The target was the SUMO-conjugating enzyme UBC9.

Target sequence: MTSLASTRLMQERRIWRKNHPFGFVAVPRKNSDGTLNLMIWDCAIPGKENTNWEGGLYRLTMEFKQEYPDVPPKCKFDPPIFHPNIYPSGTVCLSLLDERKDWNCRLTIGEILLGIQQLLTNPNNEDPAQSEAFQIFKSDINLYSKKVKEQAARFQRDIVLKQMNM

Starting minibinder sequence: MSPDDRNARLVSLKVYEREDHLEAVVRYRDDDGSGVLTVLFKFDDGGDEGIDRNLEYLQRVLRRGRRNQ

The predicted pose of the binder on its target:
Amino acid sequence: MTSLASTRLMQERRIWRKNHPFGFVAVPRKNSDGTLNLMIWDCAIPGKENTNWEGGLYRLTMEFKQEYPDVPPKCKFDPPIFHPNIYPSGTVCLSLLDERKDWNCRLTIGEILLGIQQLLTNPNNEDPAQSEAFQIFKSDINLYSKKVKEQAARFQRDIVLKQMNM
Amino acid sequence: MSPDDRNARLVSLKVYEREDHLEAVVRYRDDDGSGVLTVLFKFDDGGDEGIDRNLEYLQRVLRRGRRNQ
Repeated sequence: MTSLASTRLMQERRIWRKNHPFGFVAVPRKNSDGTLNLMIWDCAIPGKENTNWEGGLYRLTMEFKQEYPDVPPKCKFDPPIFHPNIYPSGTVCLSLLDERKDWNCRLTIGEILLGIQQLLTNPNNEDPAQSEAFQIFKSDINLYSKKVKEQAARFQRDIVLKQMNM
Repeated sequence: MSPDDRNARLVSLKVYEREDHLEAVVRYRDDDGSGVLTVLFKFDDGGDEGIDRNLEYLQRVLRRGRRNQ
């Protein structure tokens, strides 16, 4: 049975338009004819207040397959970010986004983005996805914190919003 | 149920974002294949039950189109 991803994604867009977490961005890409491409969303996740991520806004794409919501979207930071559980490609390694693990077809786009935000501040030691950040996180927490703060300064919210035409 | 419907019924799906709603413009071949029909679905932000019935109907149309893909 084929999932009707477009109808679910129209509902997800309605939910987002009505109410969404403050500071988060999630917008379906527009085609050249002015219609929505519901299969690709341009998103941004703010760094949590009172963390080293604060002040940063981190762009990512959500790419949906026709089997959505039976399968999770592919979530990819673009540009890639420094984090132990983000692949060098920018792809997010998270059990919430794995259909064999914790993916739930009822998860909203807002809940997915909040889950990724939580991952930023709570790295998972069991899922090393990029060796540089993972090794620094394990062996030198002061350097890790410094690199996260430097990253937040490179992706300041106002700069990123301007890049997204917001 | 019936044998697989191999006719390609769905021609296009276009979704527009309007001030206070989403619009889906669905074009598909009619039952005898002689013409192309255009149907407009309007999905208000309010989440009315009547809107949900339009969504269910659209799901059925899109499911038939996928079978022919």

All structures and binding effects described here were computed rather than measured, so read each as a prediction.

## Trial 1: L58S

Predicted affinity decreased with L58S, and the starting sequence remained the working design. L58, on the binder's helix, had packed against target T7 and M10. The serine variant could not be placed on the target with confidence, so its contacts are unknown. A small polar side chain was probably a poor substitute for leucine over a methionine and a threonine methyl group.

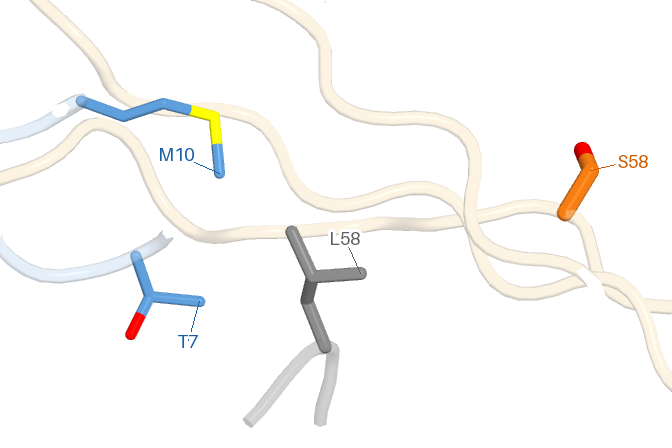
L58S near target T7 and M10, with the variant laid onto the earlier pose, the old side chain in gray, the new one in orange and target residues in blue. Throughout, dashed lines are the polar contacts of just the one model drawn; a bond that most other predictions lack is treated as absent in the text.

## Trial 2: E17Y

E17Y, in the binder's first strand, was disfavored by the calculation and was dropped. The glutamate had formed salt bridges with target R13 and R17 and rested against target R17 and L36. No reliable bound model emerged for the variant. Tyrosine is bulkier and uncharged, so losing the acidic partner for two arginines is a likely explanation.

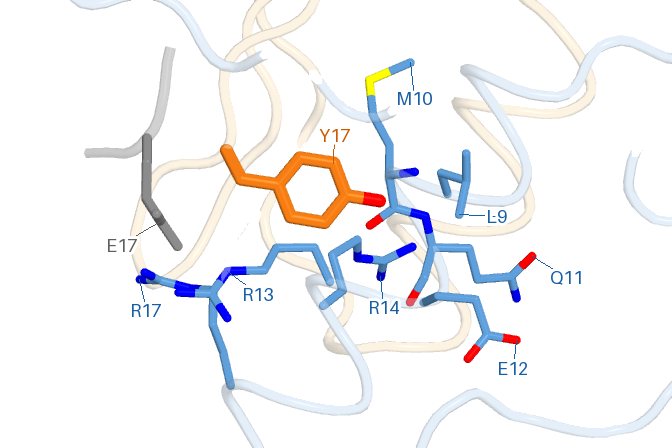
E17Y overlaid on the earlier pose, with target residues including M10, R13, R14 and R17.

## Trial 3: I51F

With I51F in the binder's helix, predicted binding was improved, and this variant became the working design. Isoleucine had touched target R14, whereas phenylalanine reached both Q11 and R14. The broader ring plausibly covered more of these long side chains, whose stems offer nonpolar surface. Elsewhere, binder D52 gained a salt bridge to target R14, while binder V15 and D45 lost their packing against target M10 and R17, respectively.

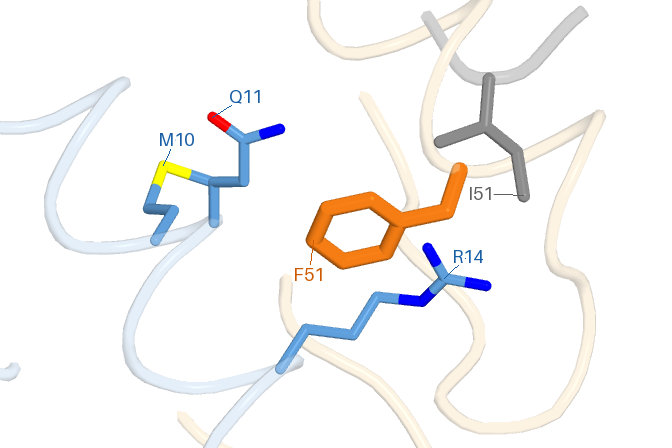
I51F alongside target M10, Q11 and R14.

## Trial 4: R66E

The charge reversal R66E was computed to be favorable and was carried forward. Near the end of the binder's helix, arginine had only grazed target S3, L4 and Q66. Glutamate lay against target M1 and hydrogen-bonded to target S3. A carboxylate is a good hydrogen-bond acceptor, which may have helped secure this end of the helix to the target's N-terminus.

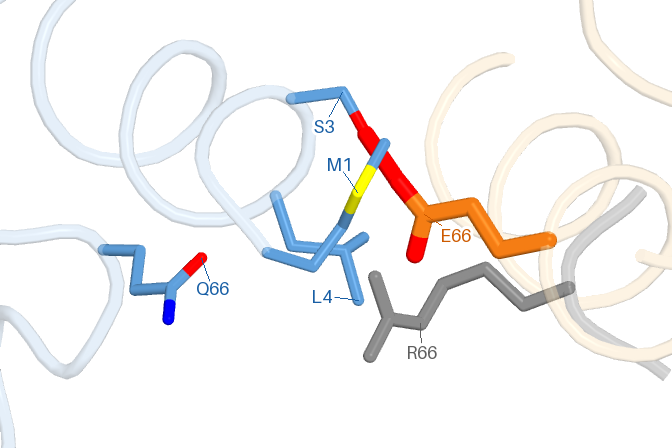
R66E with target M1, S3, L4 and Q66.

## Trial 5: F51T

Predicted binding was reduced by F51T, so the working design kept F51. Threonine still met target R14 but no longer reached target Q11. Binder D48 also lost its salt bridges to target R14 and K18, and binder L13 lost its packing against target S3. As in trial 3, the smaller side chain seemed to cover this part of the target helix less well.

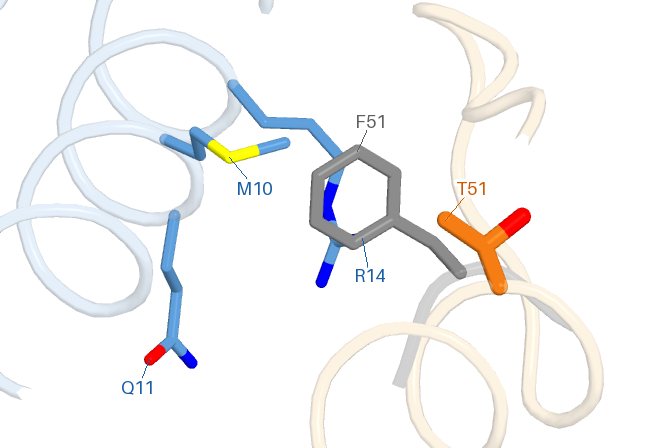
F51T beside target M10, Q11 and R14.

## Trial 6: R6P, F41I and F51T

When R6P, F41I and F51T were made together, predicted affinity increased greatly, and all three entered the working design. Binder position 6, in a loop, had no lasting target contact as either arginine or proline. On the third strand, F41 had none either, and I41 only brushed target R14. T51 again kept the contact with target R14 and gave up Q11.

The surrounding contacts also rearranged. Binder V15 regained target M10, binder E17 gained a salt bridge to target R17 while losing one to K30, and binder E19 gained a backbone hydrogen bond to target R17. Binder L13 and F43 lost their packing against target S3 and M10, respectively.

Since F51T alone had been disfavored in the same background, the gain presumably depended on one or both of the other changes. Proline might have stiffened the loop, or isoleucine might have altered how the strands settled, but neither was tested alone.

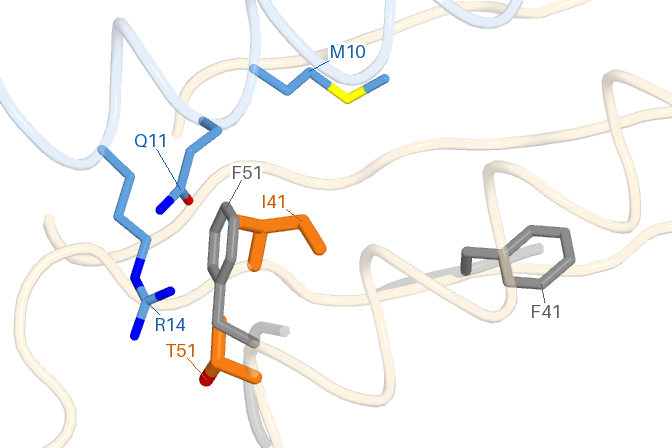
F51T and F41I with target M10, Q11 and R14.

## Trial 7: D52E

D52E left predicted binding essentially unchanged and was not adopted. From the binder's helix, aspartate had formed a salt bridge with target R14, while the longer glutamate made only marginal contact with it. That particular bridge apparently mattered little, perhaps because the negative charge remained nearby and binder D45 also paired with this arginine in the working design.

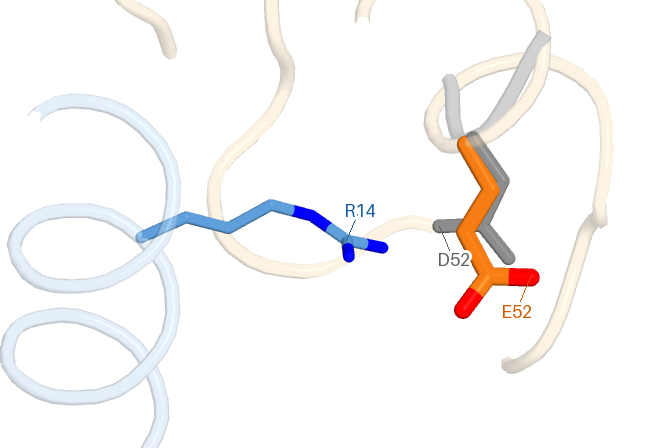
D52E next to target R14.

## Trial 8: V15A

The calculation strongly disfavored V15A, and valine stayed. In the binder's first strand, V15 had nestled against target M10 and L38 while its backbone hydrogen-bonded to that of target L36. The alanine variant gave no trustworthy bound arrangement. Alanine can form the same backbone bond, so the loss probably came from removing the branched nonpolar side chain that seated the strand.

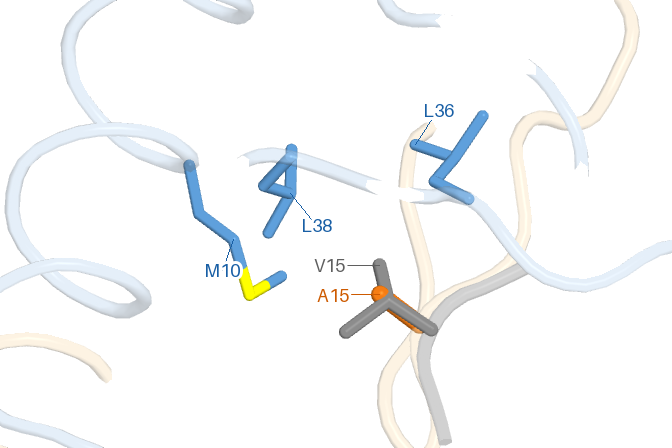
V15A with target M10, L36 and L38.

## Trial 9: L13N, K14Q and E56R

The combination of L13N, K14Q and E56R decreased predicted affinity and was set aside. In the binder's first strand, L13 had lightly touched target S6 and M10, whereas N13 made no persistent contact. Binder Q14 preserved the lysine's packing against target T35 but lacked its salt bridge to target D33. Position 56 on the binder's helix had no stable contact before or after, and binder D44 lost its contact with target K18. The missing charge pair is a plausible cause, although the three changes cannot be separated.

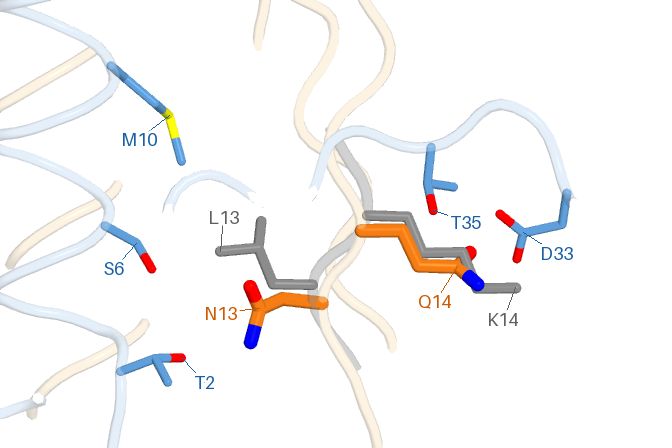
K14Q and L13N with target residues including S6, M10, D33 and T35.

## Trial 10: R63E

R63E was computed to be roughly neutral, and the working design retained arginine. Both side chains merely skimmed target S3 from the binder's helix. Unlike the same substitution at binder position 66, this one formed no new hydrogen bond, suggesting that the earlier gain owed more to placement than to extra negative charge.

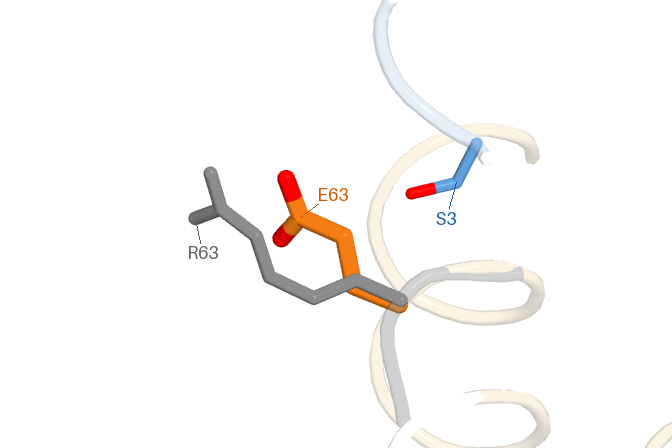
R63E near target S3.

## Trial 11: D44Y

Predicted affinity decreased sharply with D44Y, which was discarded. Aspartate, in a binder loop, had lain against target K18, while tyrosine made only glancing contact with target R14. Binder K14 lost its salt bridge to target D33, and binder E17 and E19 lost their bonds to target R17.

New contacts linked binder E17, F43 and D45 to target K30, M10 and R13, respectively, but did not compensate. Replacing a small acid with a large ring beside this basic surface seems to have disturbed pairings well beyond the loop.

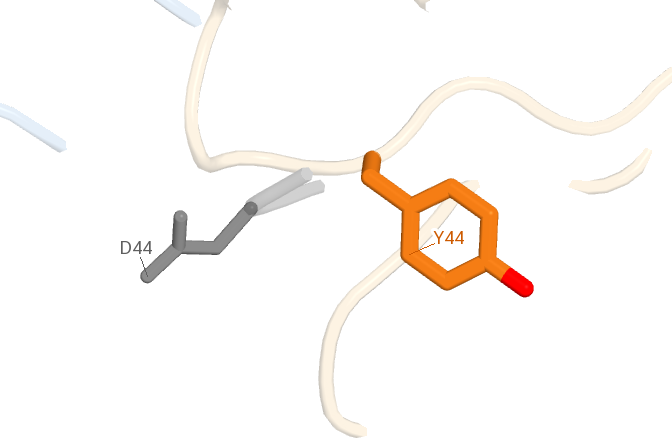
D44Y with the old binder laid onto the new pose and no target residue close enough to draw.

## Trial 12: L55S

L55S was computed to be highly unfavorable, so leucine was kept. This residue on the binder's helix had packed against target Q11. Serine hydrogen-bonded to Q11 instead, and nearby binder L58 lost its contact with target T7. A surface hydrogen bond must compete with water, and this one probably could not repay the lost nonpolar packing.

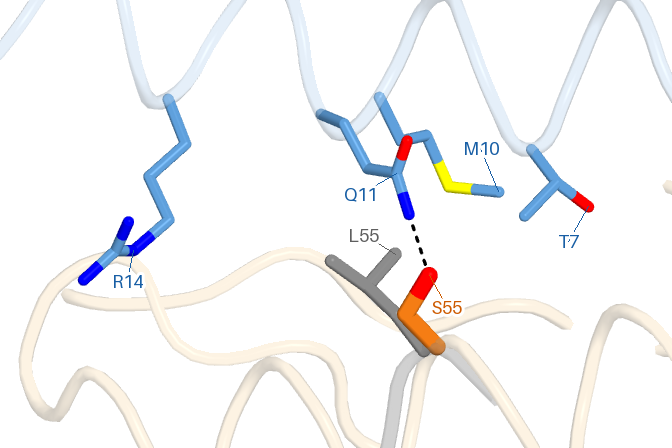
L55S with target T7, M10, Q11 and R14.

## Trial 13: L13F

With L13F, predicted binding was greatly reduced, and the change was not kept. Leucine had sat at the fringe of target S6 and M10, and phenylalanine made fuller contact with S6. However, binder V15 came away from target M10, and binder E17 and E19 lost their bonds to target R17. The same alternative contacts appeared as in trial 11. The larger ring may have gained its local contact by unseating the rest of the first strand.

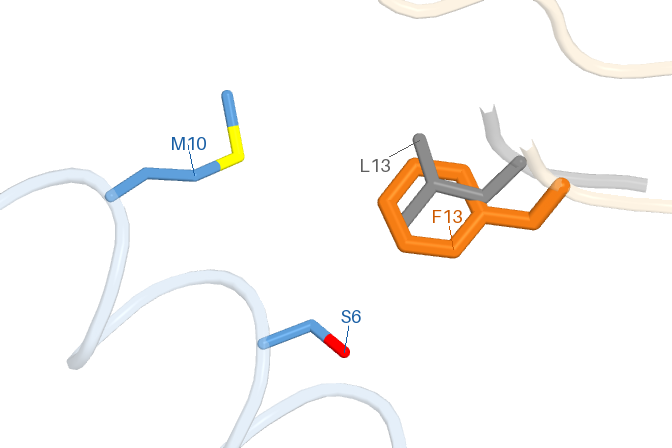
L13F beside target S6 and M10.

## Trial 14: A24W

A24W, in the binder's second strand, was strongly disfavored by the calculation, leaving the working design as it was. Alanine had scarcely reached target M10. Tryptophan pressed against target S6, T7 and M10, and the binder shifted on the target.

Binder N7, V15 and E17 gained contacts with target L4, L36 and K30, respectively. In exchange, binder V15 lost target M10, and the salt bridges from binder K14 to target D33 and from binder E17 to target R17 broke. Tryptophan probably acted as a wedge in a space too small for it.

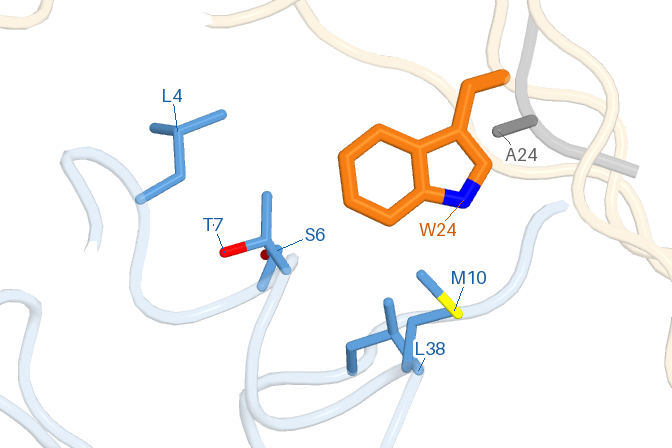
A24W with target L4, S6, T7, M10 and L38.

## Trial 15: K42D

Predicted binding was about the same after K42D, and the working design kept lysine. In both versions, this residue of the binder's third strand hydrogen-bonded to target R14 through its backbone. Such a bond needs no particular side chain, which likely explains why even a charge reversal was tolerated.

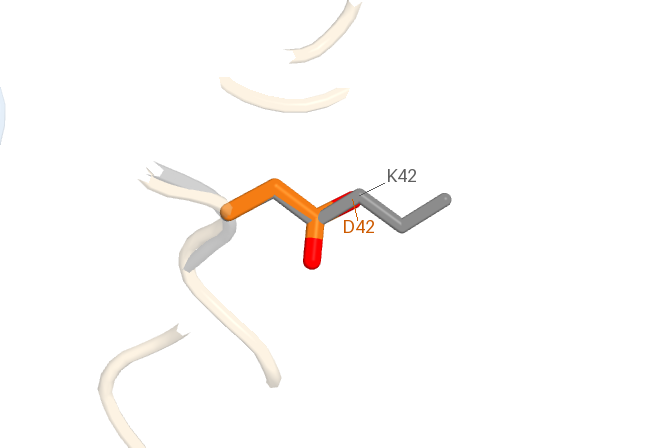
K42D, with no target residue near enough to be drawn.

## Trial 16: T51D

T51D decreased predicted affinity and was not carried forward. Threonine had rested against target R14, but aspartate hardly touched it, and binder D44 lost its contact with target K18. No salt bridge appeared at position 51 despite the opposite charges. Together with the earlier variants, this suggests that the position was better used for packing than for charge pairing.

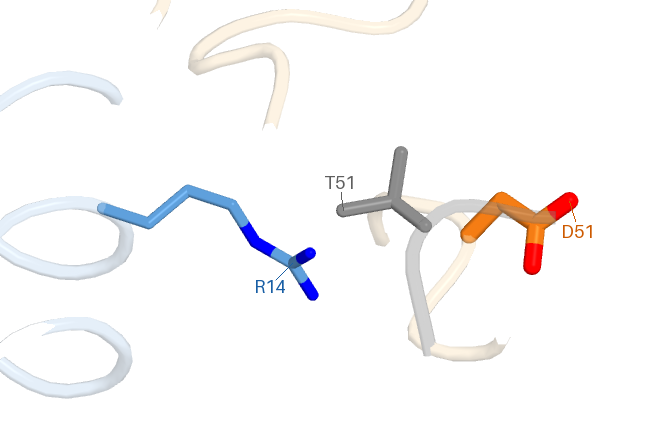
T51D next to target R14.

## The resulting design

The best design overall came from trial 6. It differed from the start by R6P, F41I, I51T and R66E, its predicted binding was greatly improved, and its interface was modeled with confidence.

Final sequence: MSPDDPNARLVSLKVYEREDHLEAVVRYRDDDGSGVLTVLIKFDDGGDEGTDRNLEYLQRVLRRGERNQ

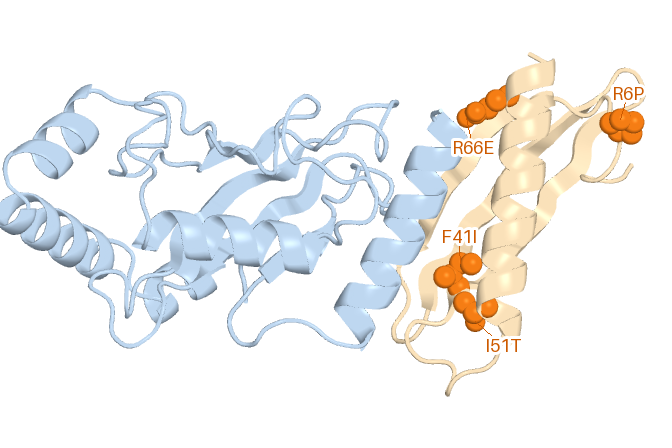
The whole final complex, with the target in pale blue, the binder in pale orange and side chains that differ from the start as orange spheres.

## What UBC9 wants from a binder

The predictions favored nonpolar side chains of moderate size over target T7, M10, Q11 and L38, namely valine at binder position 15 and leucine at 55 and 58. Around that core, they favored charges that complemented the target: binder E17 against target R13 and R17, binder D44 beside target K18, and probably binder K14 against target D33. Glutamate at binder position 66 was preferred to arginine and hydrogen-bonded to target S3.

At binder position 51, the calculations favored a side chain that packed against target R14. Phenylalanine did best in single changes, although the top design carried threonine together with P6 and I41. Binder positions 42, 52 and 63 tolerated the substitutions tried.

The predictions argued against shrinking the binder's core residues or making them polar, replacing the acids at 17 and 44 with tyrosine, and placing aspartate at 51. They also disfavored large aromatics at 13 and 24, where added local contact came at the expense of the first strand's packing and polar bonds.